The binder in this story, an antibody Fv, covered two neighboring patches on a HicB-like antitoxin: a lysine- and arginine-rich N-terminal stretch, and the end of a helix where hydrophobic side chains lay beside glutamates. All structures and outcomes here were computed, and none was checked by experiment.

The target: MKKKRQFTVIIEEGEDGYLIGTALELKGCHTQGKTVEELLKNIREAIELYLEVEGVEGEEEPYIKEIVGIQKVAV

The starting antibody: VH: QVQLVQSGAEVKKPGASVKVSCKASGYIFKYGVLHWVRQAPGQGLEWMGETDAEDGSTTYNEKFKGKATMTRDTSTSTAYMELSSLRSEDTAVYYCTIQGFGESGQLYWGQGTLVTVSS VL: DIVMTQTPLSLSVTPGQPASISCRSSQSLLDSEGDTELEWYLQKPGQSPKLLIYKASNRLSGVPDRFSGSGSGTGFTLKISRVEAEDVGVYYCFQSVSKPWTFGGGTKLEIK

Co-folded model of the target and the binder:
């Protein structure tokens, strides 16, 4: 049907057993859920709302051009 | 709310060109894909092509290659379609649309721009 | 190109009576993700088209439940259980599984 945009979601385990999802390309776009399935549903809805921002006009400049990778570094 | 506001009606002579504008608001423009749809008087709907607002790339319905040129300006959140070498058969209402981001993939439609080509 | 064929070309219906519109595609409208990319639009006089049904059978939020869509593969039906005066206009089926995207020829619904 349509061109689907993809967004990178980092899933973190929060307190009280909840998962926290953050869409890295969209400043301030995050949500939570009790399971990965619930979280992915919630973050999809959050992304959809974020992209259709009420009262906002024109293009917004994201901080992130492209995510190249995610690495853990030991110290 | 997603809104698409198109430029006003145009009357042109055969051989001229016309550029229709489509000002978008209510969403982050660069993530949108803009489409153009033609409706000749008393007739059905024809998909003309699309422009990815992020990089400006365009996919044309082969029928309209060479007739239509689709562009966008991210600084003004505006899409454009230029029709060249106008003929009477190009008389139609031209709609811009944007594919929504929700599950339905609902197209949001501009109000349409009537282009009349007559001598 | 996928050819979309609608029947009938027009309907004249007494208010309160049902209506049925058929759409047939020249190719399957099932996409690689398992979705059937068939939509139904209503264009009321003087207006731009409005979505009624997406993915063959899903009613868009706000569309009255008297509208229903069914079908799969290449054959699809839009049904209106009880036609009302506000339902007048031209109905289009639309496929978005393959470019160029194509519309059916339209079915004009009017009140008898």
């Amino acid at each position: 049907m349509k061109k689907k945009r993809q967004f990178t979601v980092i899933i973190e385990e929060g307190e009280d057993g909840y998962l926290i999802g953050t869409a890295l390309e969209l400043k301030g776009c995050h949500t939570q859920g009790k399971t990965v399935e619930e979280l992915l549903k919630n973050i999809r809805e959050a992304i959809e709302l974020y992209l259709e921002v009420e009262g906002v006009e024109g293009e917004e400049e994201p901080y992130i051009k492209e995510i190249v990778g995610i690495q853990k570094v030991a110290v | 709310q997603v809104q698409l506001v198109q430029s006003g009606a145009e009357v042109k002579k055969p051989g001229a060109s016309v550029k229709v504008s489509c000002k978008a608001s209510g969403y982050i423009f660069k993530y949108g894909v803009l489409h153009w749809v033609r409706q000749a008087p008393g007739q059905g709907l024809e998909w003309m092509g699309e422009t990815d607002a992020e990089d400006g790339s365009t996919t044309y319905n082969e029928k309209f290659k060479g007739k239509a040129t689709m562009t966008r300006d991210t600084s003004t959140s505006t899409a454009y379609m230029e029709l060249s070498s106008l003929r009477s058969e190009d008389t139609a209402v031209y709609y811009c649309t944007i594919q929504g981001f929700g599950e339905s993939g609902q197209l949001y439609w501009g109000q349409g721009t009537l282009v009349t080509v007559s001598s | 190109d996928i050819v979309m064929t609608q029947t009938p070309l027009s309907l004249s219906v007494t208010p309160g009576q049902p209506a049925s519109i058929s759409c047939r595609s020249s190719q399957s409208l099932l996409d690689s993700e398992g979705d059937t990319e068939l939509e139904w639009y209503l264009q009321k006089p003087g207006q731009s088209p409005k979505l009624l049904i997406y993915k063959a059978s899903n009613r868009l939020s706000g569309v009255p439940d008297r509208f229903s869509g069914s079908g799969s593969g290449t054959g699809f039906t839009l049904k209106i259980s009880r036609v009302e005066a506000e339902d007048v206009g031209v109905y289009y089926c639309f496929q978005s599984v393959s470019k160029p995207w194509t519309f059916g020829g339209g079915t004009k619904l009017e009140i008898k």

Antibody residues carry HC or LC, for heavy or light chain, and are numbered sequentially along each; residues without a prefix are the target's. Each trial was built on the best design so far, the template.

## Trial 1: HC 30, 32 and 52

HC Lys30Ser changed a residue resting on Pro62, HC Gly32Pro one whose backbone hydrogen-bonded to Arg5, and HC Asp52Thr one salt-bridged to Lys3 and Arg5. Modeling suggested that the binder lost much of its affinity. No reliable complex emerged, perhaps because charge pairing vanished while proline constrained the loop.

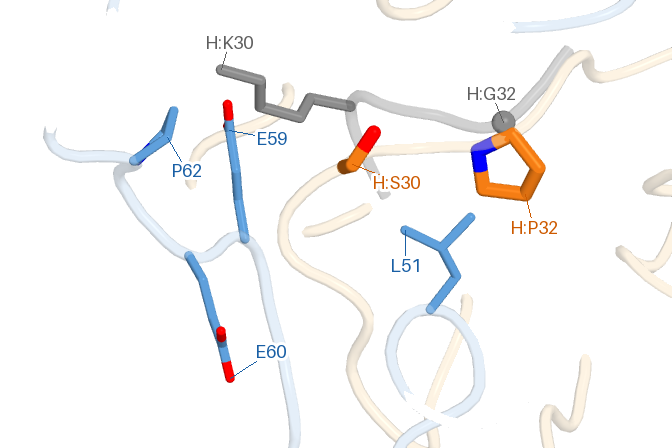
HC Lys30Ser and HC Gly32Pro on the template's pose near Leu51 and Pro62, with old side chains gray, new ones orange and target residues blue. Each close-up shows one of several predicted models, with close polar atoms joined by dashes; the text counts only contacts that most of the models share.

## Trial 2: HC 27, 28 and 101

HC Tyr27Trp, HC Ile28Ser and HC Phe101Lys all faced the helix. The tyrosine had grazed it, the isoleucine had lain against Tyr50 and Leu51, and the phenylalanine against Leu51 and Glu52. Predicted binding dropped steeply. The antibody's placement became uncertain, plausibly from lost hydrophobic packing.

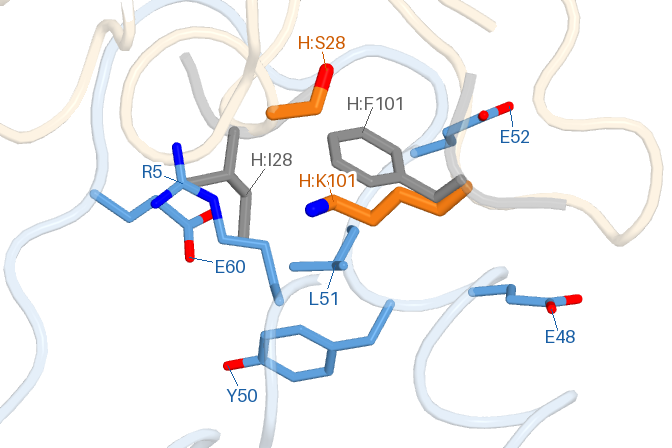
HC Phe101Lys and HC Ile28Ser on the template's pose, near Tyr50, Leu51 and Glu52.

## Trial 3: HC 26 and 31

HC Gly26His altered a residue skimming the helix end, while HC Tyr31Ser removed a ring nestled against Phe7, Leu26 and Leu51. Introduced into the template, they produced a large loss in computed binding. No dependable pose remained; serine probably could not fill the ring's place.

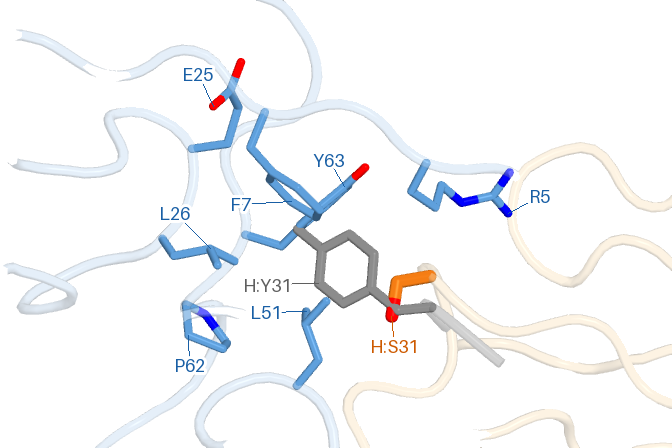
HC Tyr31Ser with Phe7, Leu26 and Leu51.

## Trial 4: HC 26, 54 and 102

HC Gly26Asn and HC Gly102Arg replaced glycines that brushed the helix, and HC Glu54Gln neutralized a salt-bridge partner of Arg5. The prediction: binding up against the template. All three were carried forward.

HC Arg102 formed a salt bridge with Glu52 and a backbone hydrogen bond to Lys3, HC Gln54 hydrogen-bonded to Arg5, and HC Asn26 stayed peripheral. The pose shifted, moving HC Asp52 from Lys3 to Lys4. The new charge pair at Glu52 may have helped, though it was never tested alone.

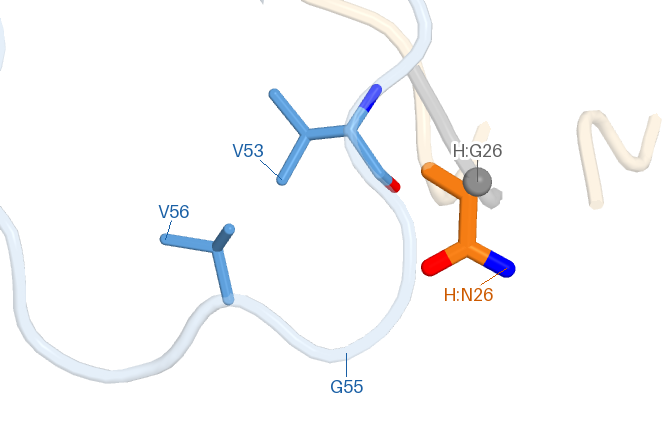
HC Gly26Asn with Val53, Gly55 and Val56.

## Trial 5: HC 28 and 53

HC Ile28Val trimmed a side chain lying on Tyr50 and Leu51, and HC Ala53Leu enlarged one just reaching Arg5. With these introduced, modeled affinity rose, and both joined the template.

Valine kept the packing and the backbone hydrogen bond with Leu51, while leucine still only grazed Arg5. The pose shifted again, returning HC Val33 and HC Asp52 to Lys3, but the local contacts did not explain the gain.

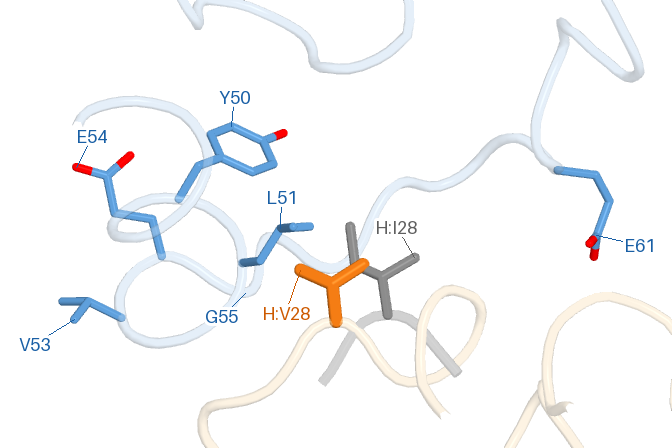
HC Ile28Val with Tyr50 and Leu51.

## Trial 6: HC 27 and LC 31

HC Tyr27Arg replaced a ring lightly touching Leu51, and LC Asp31Gly removed a side chain resting on Met1. Modeling suggested a severe loss of affinity. The arginine lay loosely near Glu54, Glu59 and Glu60, the glycine hardly met Met1, and HC Val28 lost its backbone bond with Leu51. The acidic loop may have drawn HC CDR1 out of position.

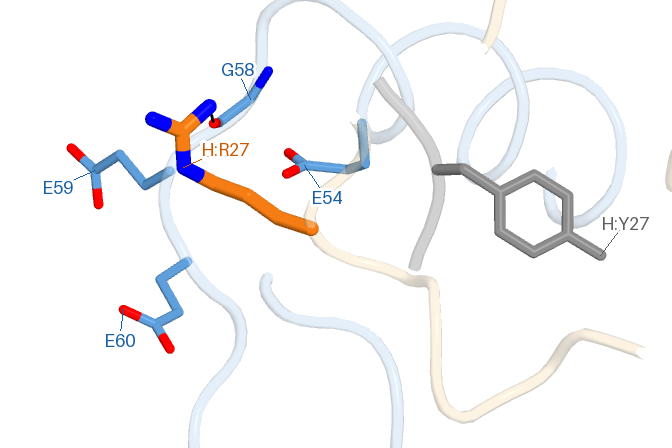
HC Tyr27Arg near Glu54, Glu59 and Glu60, with the template laid onto the new pose.

## Trial 7: HC 28, 32 and 52

HC Val28Pro and HC Gly32Asp changed residues whose backbones bonded to Leu51 and Arg5, respectively; HC Asp52Trp replaced the partner of Lys3 and Arg5. Expected binding dropped sharply, leaving no credible pose. Proline's lack of an amide hydrogen and the loss of the salt-bridging acid were both plausible causes.

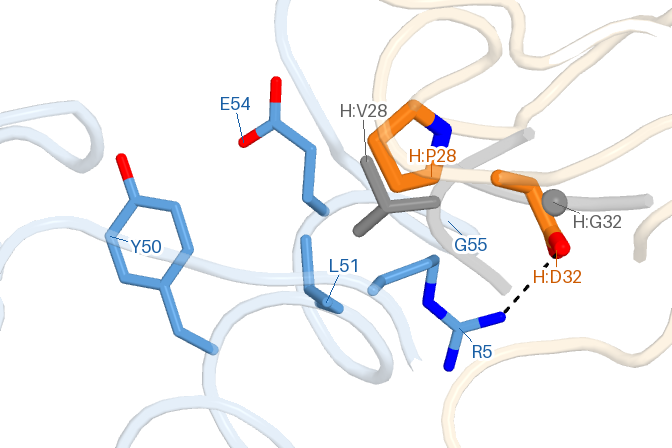
HC Val28Pro and HC Gly32Asp with Arg5, Tyr50 and Leu51.

## Trial 8: HC 32, 52 and 53

HC Gly32Ala, HC Asp52Asn and HC Leu53His surrounded Arg5, which the old residues had met by backbone hydrogen bond, salt bridge and glancing contact, respectively. Together they produced a large loss in predicted binding. The complex was poorly defined, hinting that even an added methyl or a neutralized acid could be costly here.

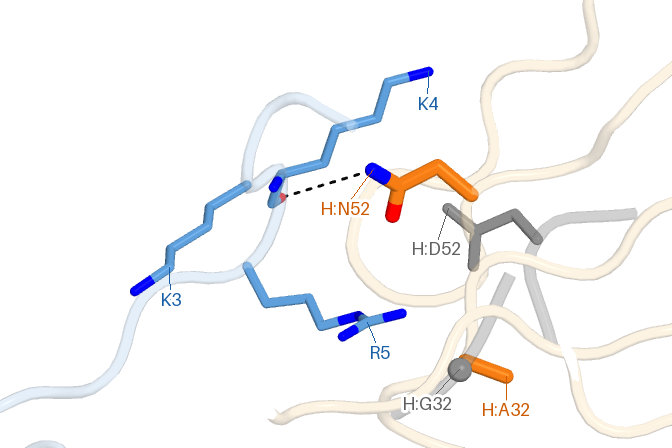
HC Asp52Asn and HC Gly32Ala with Lys3, Lys4 and Arg5.

## Trial 9: HC 27 and 101

HC Tyr27His exchanged a ring grazing Leu51, and HC Phe101His one pressed against Leu51 and Glu52. The computed result: binding far below the template. No trustworthy arrangement appeared; the smaller, more polar histidine may have covered the helix poorly.

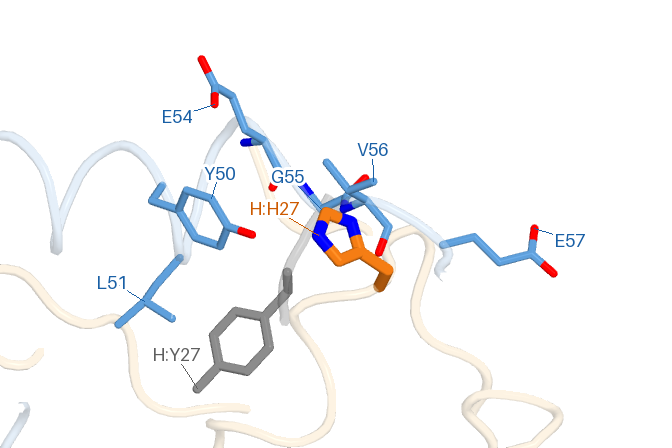
HC Tyr27His on the template's pose, near Tyr50, Leu51 and Glu54.

## Trial 10: HC 31 and 32

HC Tyr31Ile and HC Gly32Asp changed neighbors whose backbones held Arg5; the tyrosine also covered Phe7, Leu26 and Leu51. With both introduced, predicted affinity fell greatly, and the antibody could not be placed reliably. Shape probably mattered here beyond simple hydrophobicity or opposite charge.

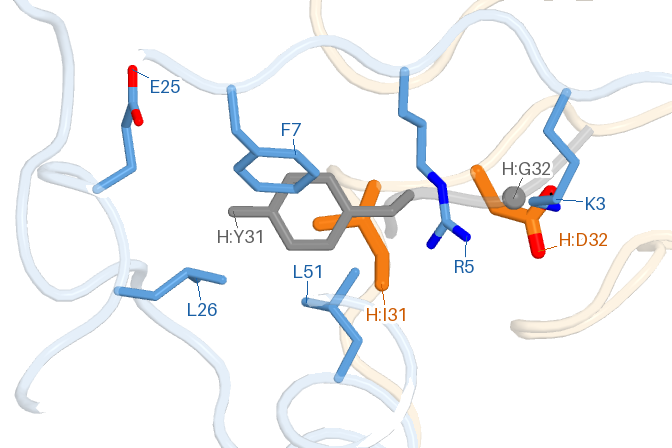
HC Tyr31Ile and HC Gly32Asp with Arg5, Phe7, Leu26 and Leu51.

## Trial 11: HC 104, 105 and 108

Next came HC Ser104Tyr, HC Gly105Ser and HC Tyr108Gln. The old serine had brushed Lys2, the glycine's backbone had bonded to it, and the tyrosine had packed against and hydrogen-bonded to Glu52. Modeling suggested that affinity was greatly weakened.

In a shifted pose, HC Tyr104 and HC Gln108 found no lasting contact, and HC Ser105 merely skimmed Glu52. HC CDR3 had apparently loosened its hold on both patches.

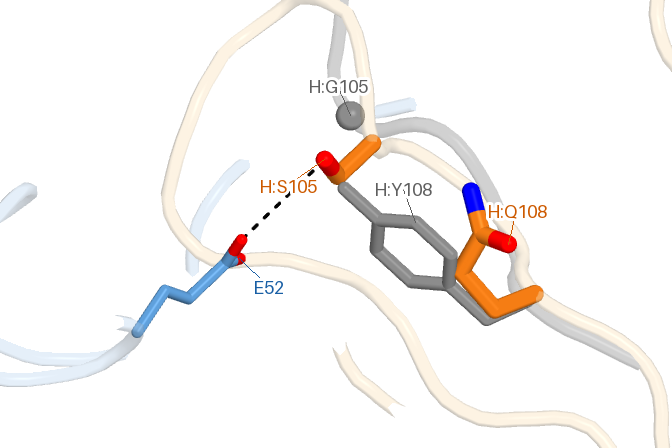
HC Gly105Ser and HC Tyr108Gln near Glu52, with the template laid onto the new pose.

## Trial 12: HC 99 and LC 37

HC Gln99Glu charged a residue that lay against Lys2 and hydrogen-bonded to the Lys3 backbone. LC Glu37Asn neutralized one with no consistent target contact. Predicted binding rose, and both substitutions entered the template.

The glutamate kept the glutamine's contacts and the asparagine just reached Met1, although HC Asp52 lost Lys3. Moving a negative charge beside the lysines may have suited this basic stretch, but no new salt bridge accounted for the gain.

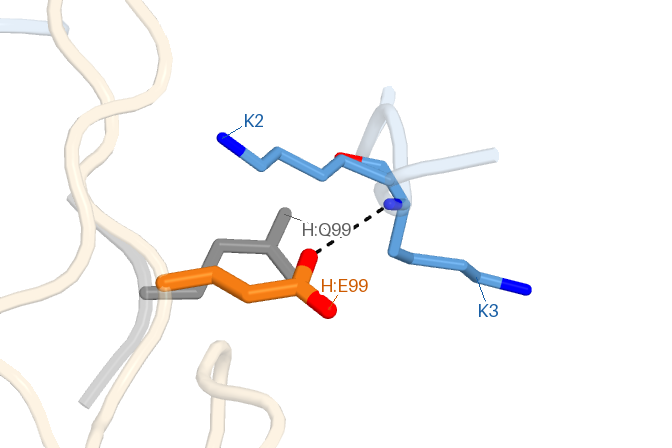
HC Gln99Glu with Lys2 and Lys3.

## Trial 13: HC 32 and LC 33

HC Gly32Tyr added bulk where the backbone bonded to Arg5, and LC Glu33Val removed an acid that touched Met1 and paired with Lys4. In the template, they produced a heavy loss in modeled binding.

The tyrosine kept the Arg5 bond and reached the Leu51 backbone, but HC Val28 lost its own bond there, and the new valine only grazed Met1. Displacement at the helix and the missing salt bridge could both have contributed.

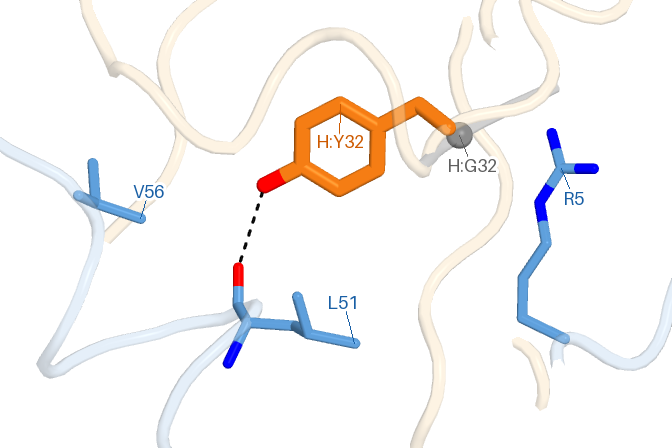
HC Gly32Tyr with Arg5, Leu51 and Val56.

## Trial 14: HC 26, 32 and 52

HC Asn26Tyr altered a faint contact with the helix end, while HC Gly32Asp and HC Asp52Glu changed hydrogen-bond and salt-bridge partners of Arg5. The prediction: binding far down against the template. No convincing pose was found, so extra negative charge seemingly could not offset larger side chains.

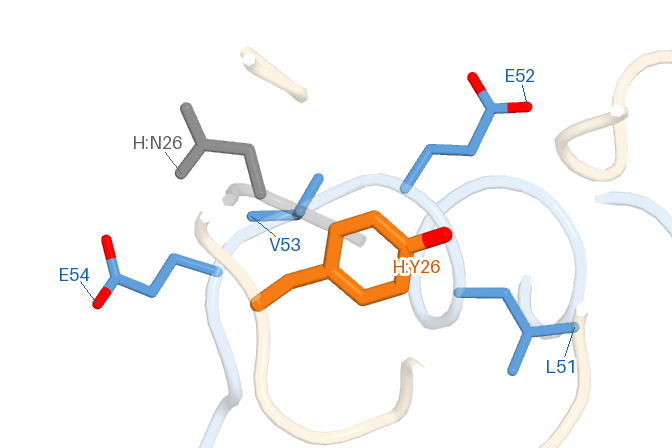
HC Asn26Tyr on the template's pose, near Leu51, Glu52, Val53 and Glu54.

## Trial 15: HC 105, HC 108 and LC 31

HC Gly105Tyr, HC Tyr108Pro and LC Asp31Glu replaced residues engaging Lys2, Glu52 and Met1, respectively. With these introduced, computed affinity fell steeply. The binding mode was unresolved; losing a glycine and adding a proline may have reshaped HC CDR3.

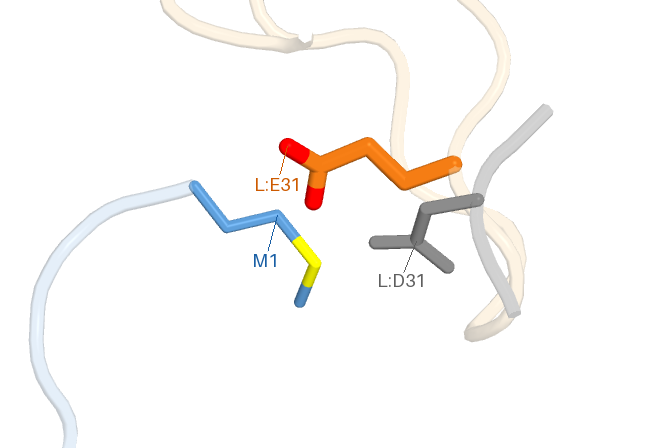
LC Asp31Glu with Met1.

## Trial 16: HC 26, 28 and 102

HC Asn26Gly changed a peripheral contact, HC Val28Gly removed the side chain on Tyr50 and Leu51, and HC Arg102Gly removed the one paired with Glu52. Modeling suggested that the binder lost affinity, though less drastically than in the preceding trial.

HC Gly28 kept the backbone bond with Leu51 and HC Gly26 gained one to Glu57, but HC Gly102 scarcely met the helix. Backbone bonds apparently could not replace the lost packing and salt bridge.

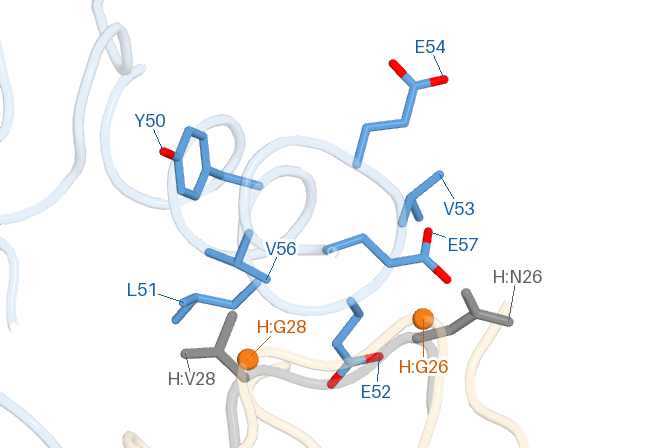
HC Asn26Gly and HC Val28Gly with Tyr50, Leu51 and Glu57.

## Trial 17: HC 100 and LC 32

HC Gly100Asp and LC Ser32Thr changed residues in light contact with Glu52 and Met1, respectively. Predicted binding dropped sharply. The threonine behaved much like the serine, but the aspartate sat close to Glu52, making repulsion between the acids the likely cause.

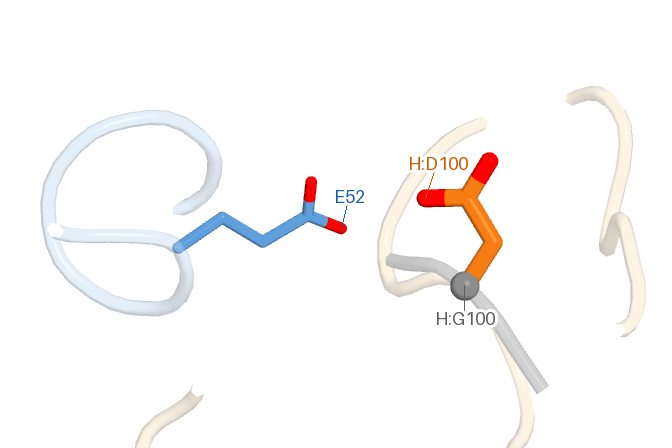
HC Gly100Asp with Glu52.

## Trial 18: HC 27 and 52

HC Tyr27Arg replaced the ring skimming Leu51 and Glu52, and HC Asp52Glu lengthened the acid paired with Arg5. Introduced into the template, they produced a large loss in expected binding.

The arginine formed salt bridges with Glu54 and Glu60, and the glutamate switched to Lys3. Meanwhile, Leu51 lost its backbone bond with HC Val28 and its packing with HC Tyr31. The new charge pairs seemingly came at the expense of more valuable helix contacts.

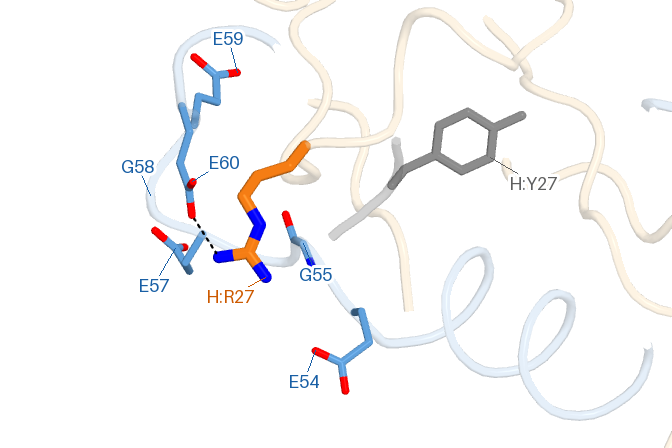
HC Tyr27Arg near Glu54, Glu59 and Glu60, with the template laid onto the new pose.

## The design and its lessons

The best design came from trial 12 and carried HC Gly26Asn, HC Ile28Val, HC Ala53Leu, HC Glu54Gln, HC Gln99Glu, HC Gly102Arg and LC Glu37Asn. It was predicted to bind far better than the start, with moderate confidence in its interface.

Its sequence: VH: QVQLVQSGAEVKKPGASVKVSCKASNYVFKYGVLHWVRQAPGQGLEWMGETDLQDGSTTYNEKFKGKATMTRDTSTSTAYMELSSLRSEDTAVYYCTIEGFRESGQLYWGQGTLVTVSS VL: DIVMTQTPLSLSVTPGQPASISCRSSQSLLDSEGDTNLEWYLQKPGQSPKLLIYKASNRLSGVPDRFSGSGSGTGFTLKISRVEAEDVGVYYCFQSVSKPWTFGGGTKLEIK

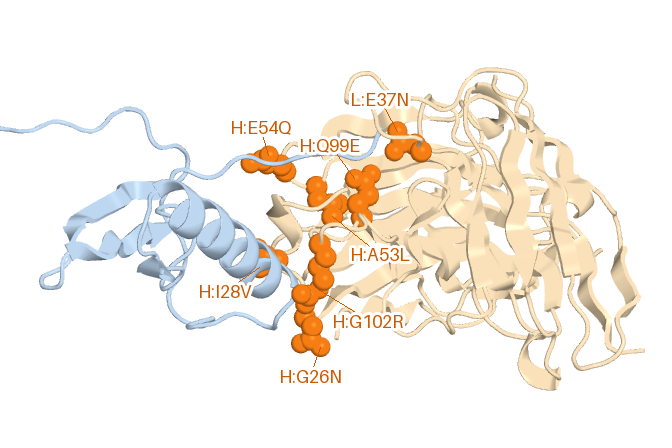
The final complex, with the target pale blue, the binder pale orange and side chains that differ from the start as orange spheres.

Because substitutions always came in groups, lessons about single positions remained inferences. At the helix, the predictions favored hydrophobic cover: valine or isoleucine at HC 28 with its backbone bonded to Leu51, and aromatic rings at HC 31 and HC 101. Glu52 was best served by HC Arg102 and HC Tyr108.

Along the basic N-terminus, they favored precisely placed acids: HC Asp52 for Arg5, LC Glu33 for Lys4, and HC Glu99 and LC Glu39 around Lys2. Neutral glutamine sufficed at HC 54, while HC Gly32, HC Gly105 and LC Ser96 supplied backbone hydrogen bonds.

They disfavored designs that enlarged those glycines, replaced HC Asp52 or the aromatic rings, put an acid beside Glu52, or exchanged HC Tyr27 for a residue that reached the acidic loop while the grip on Leu51 slipped.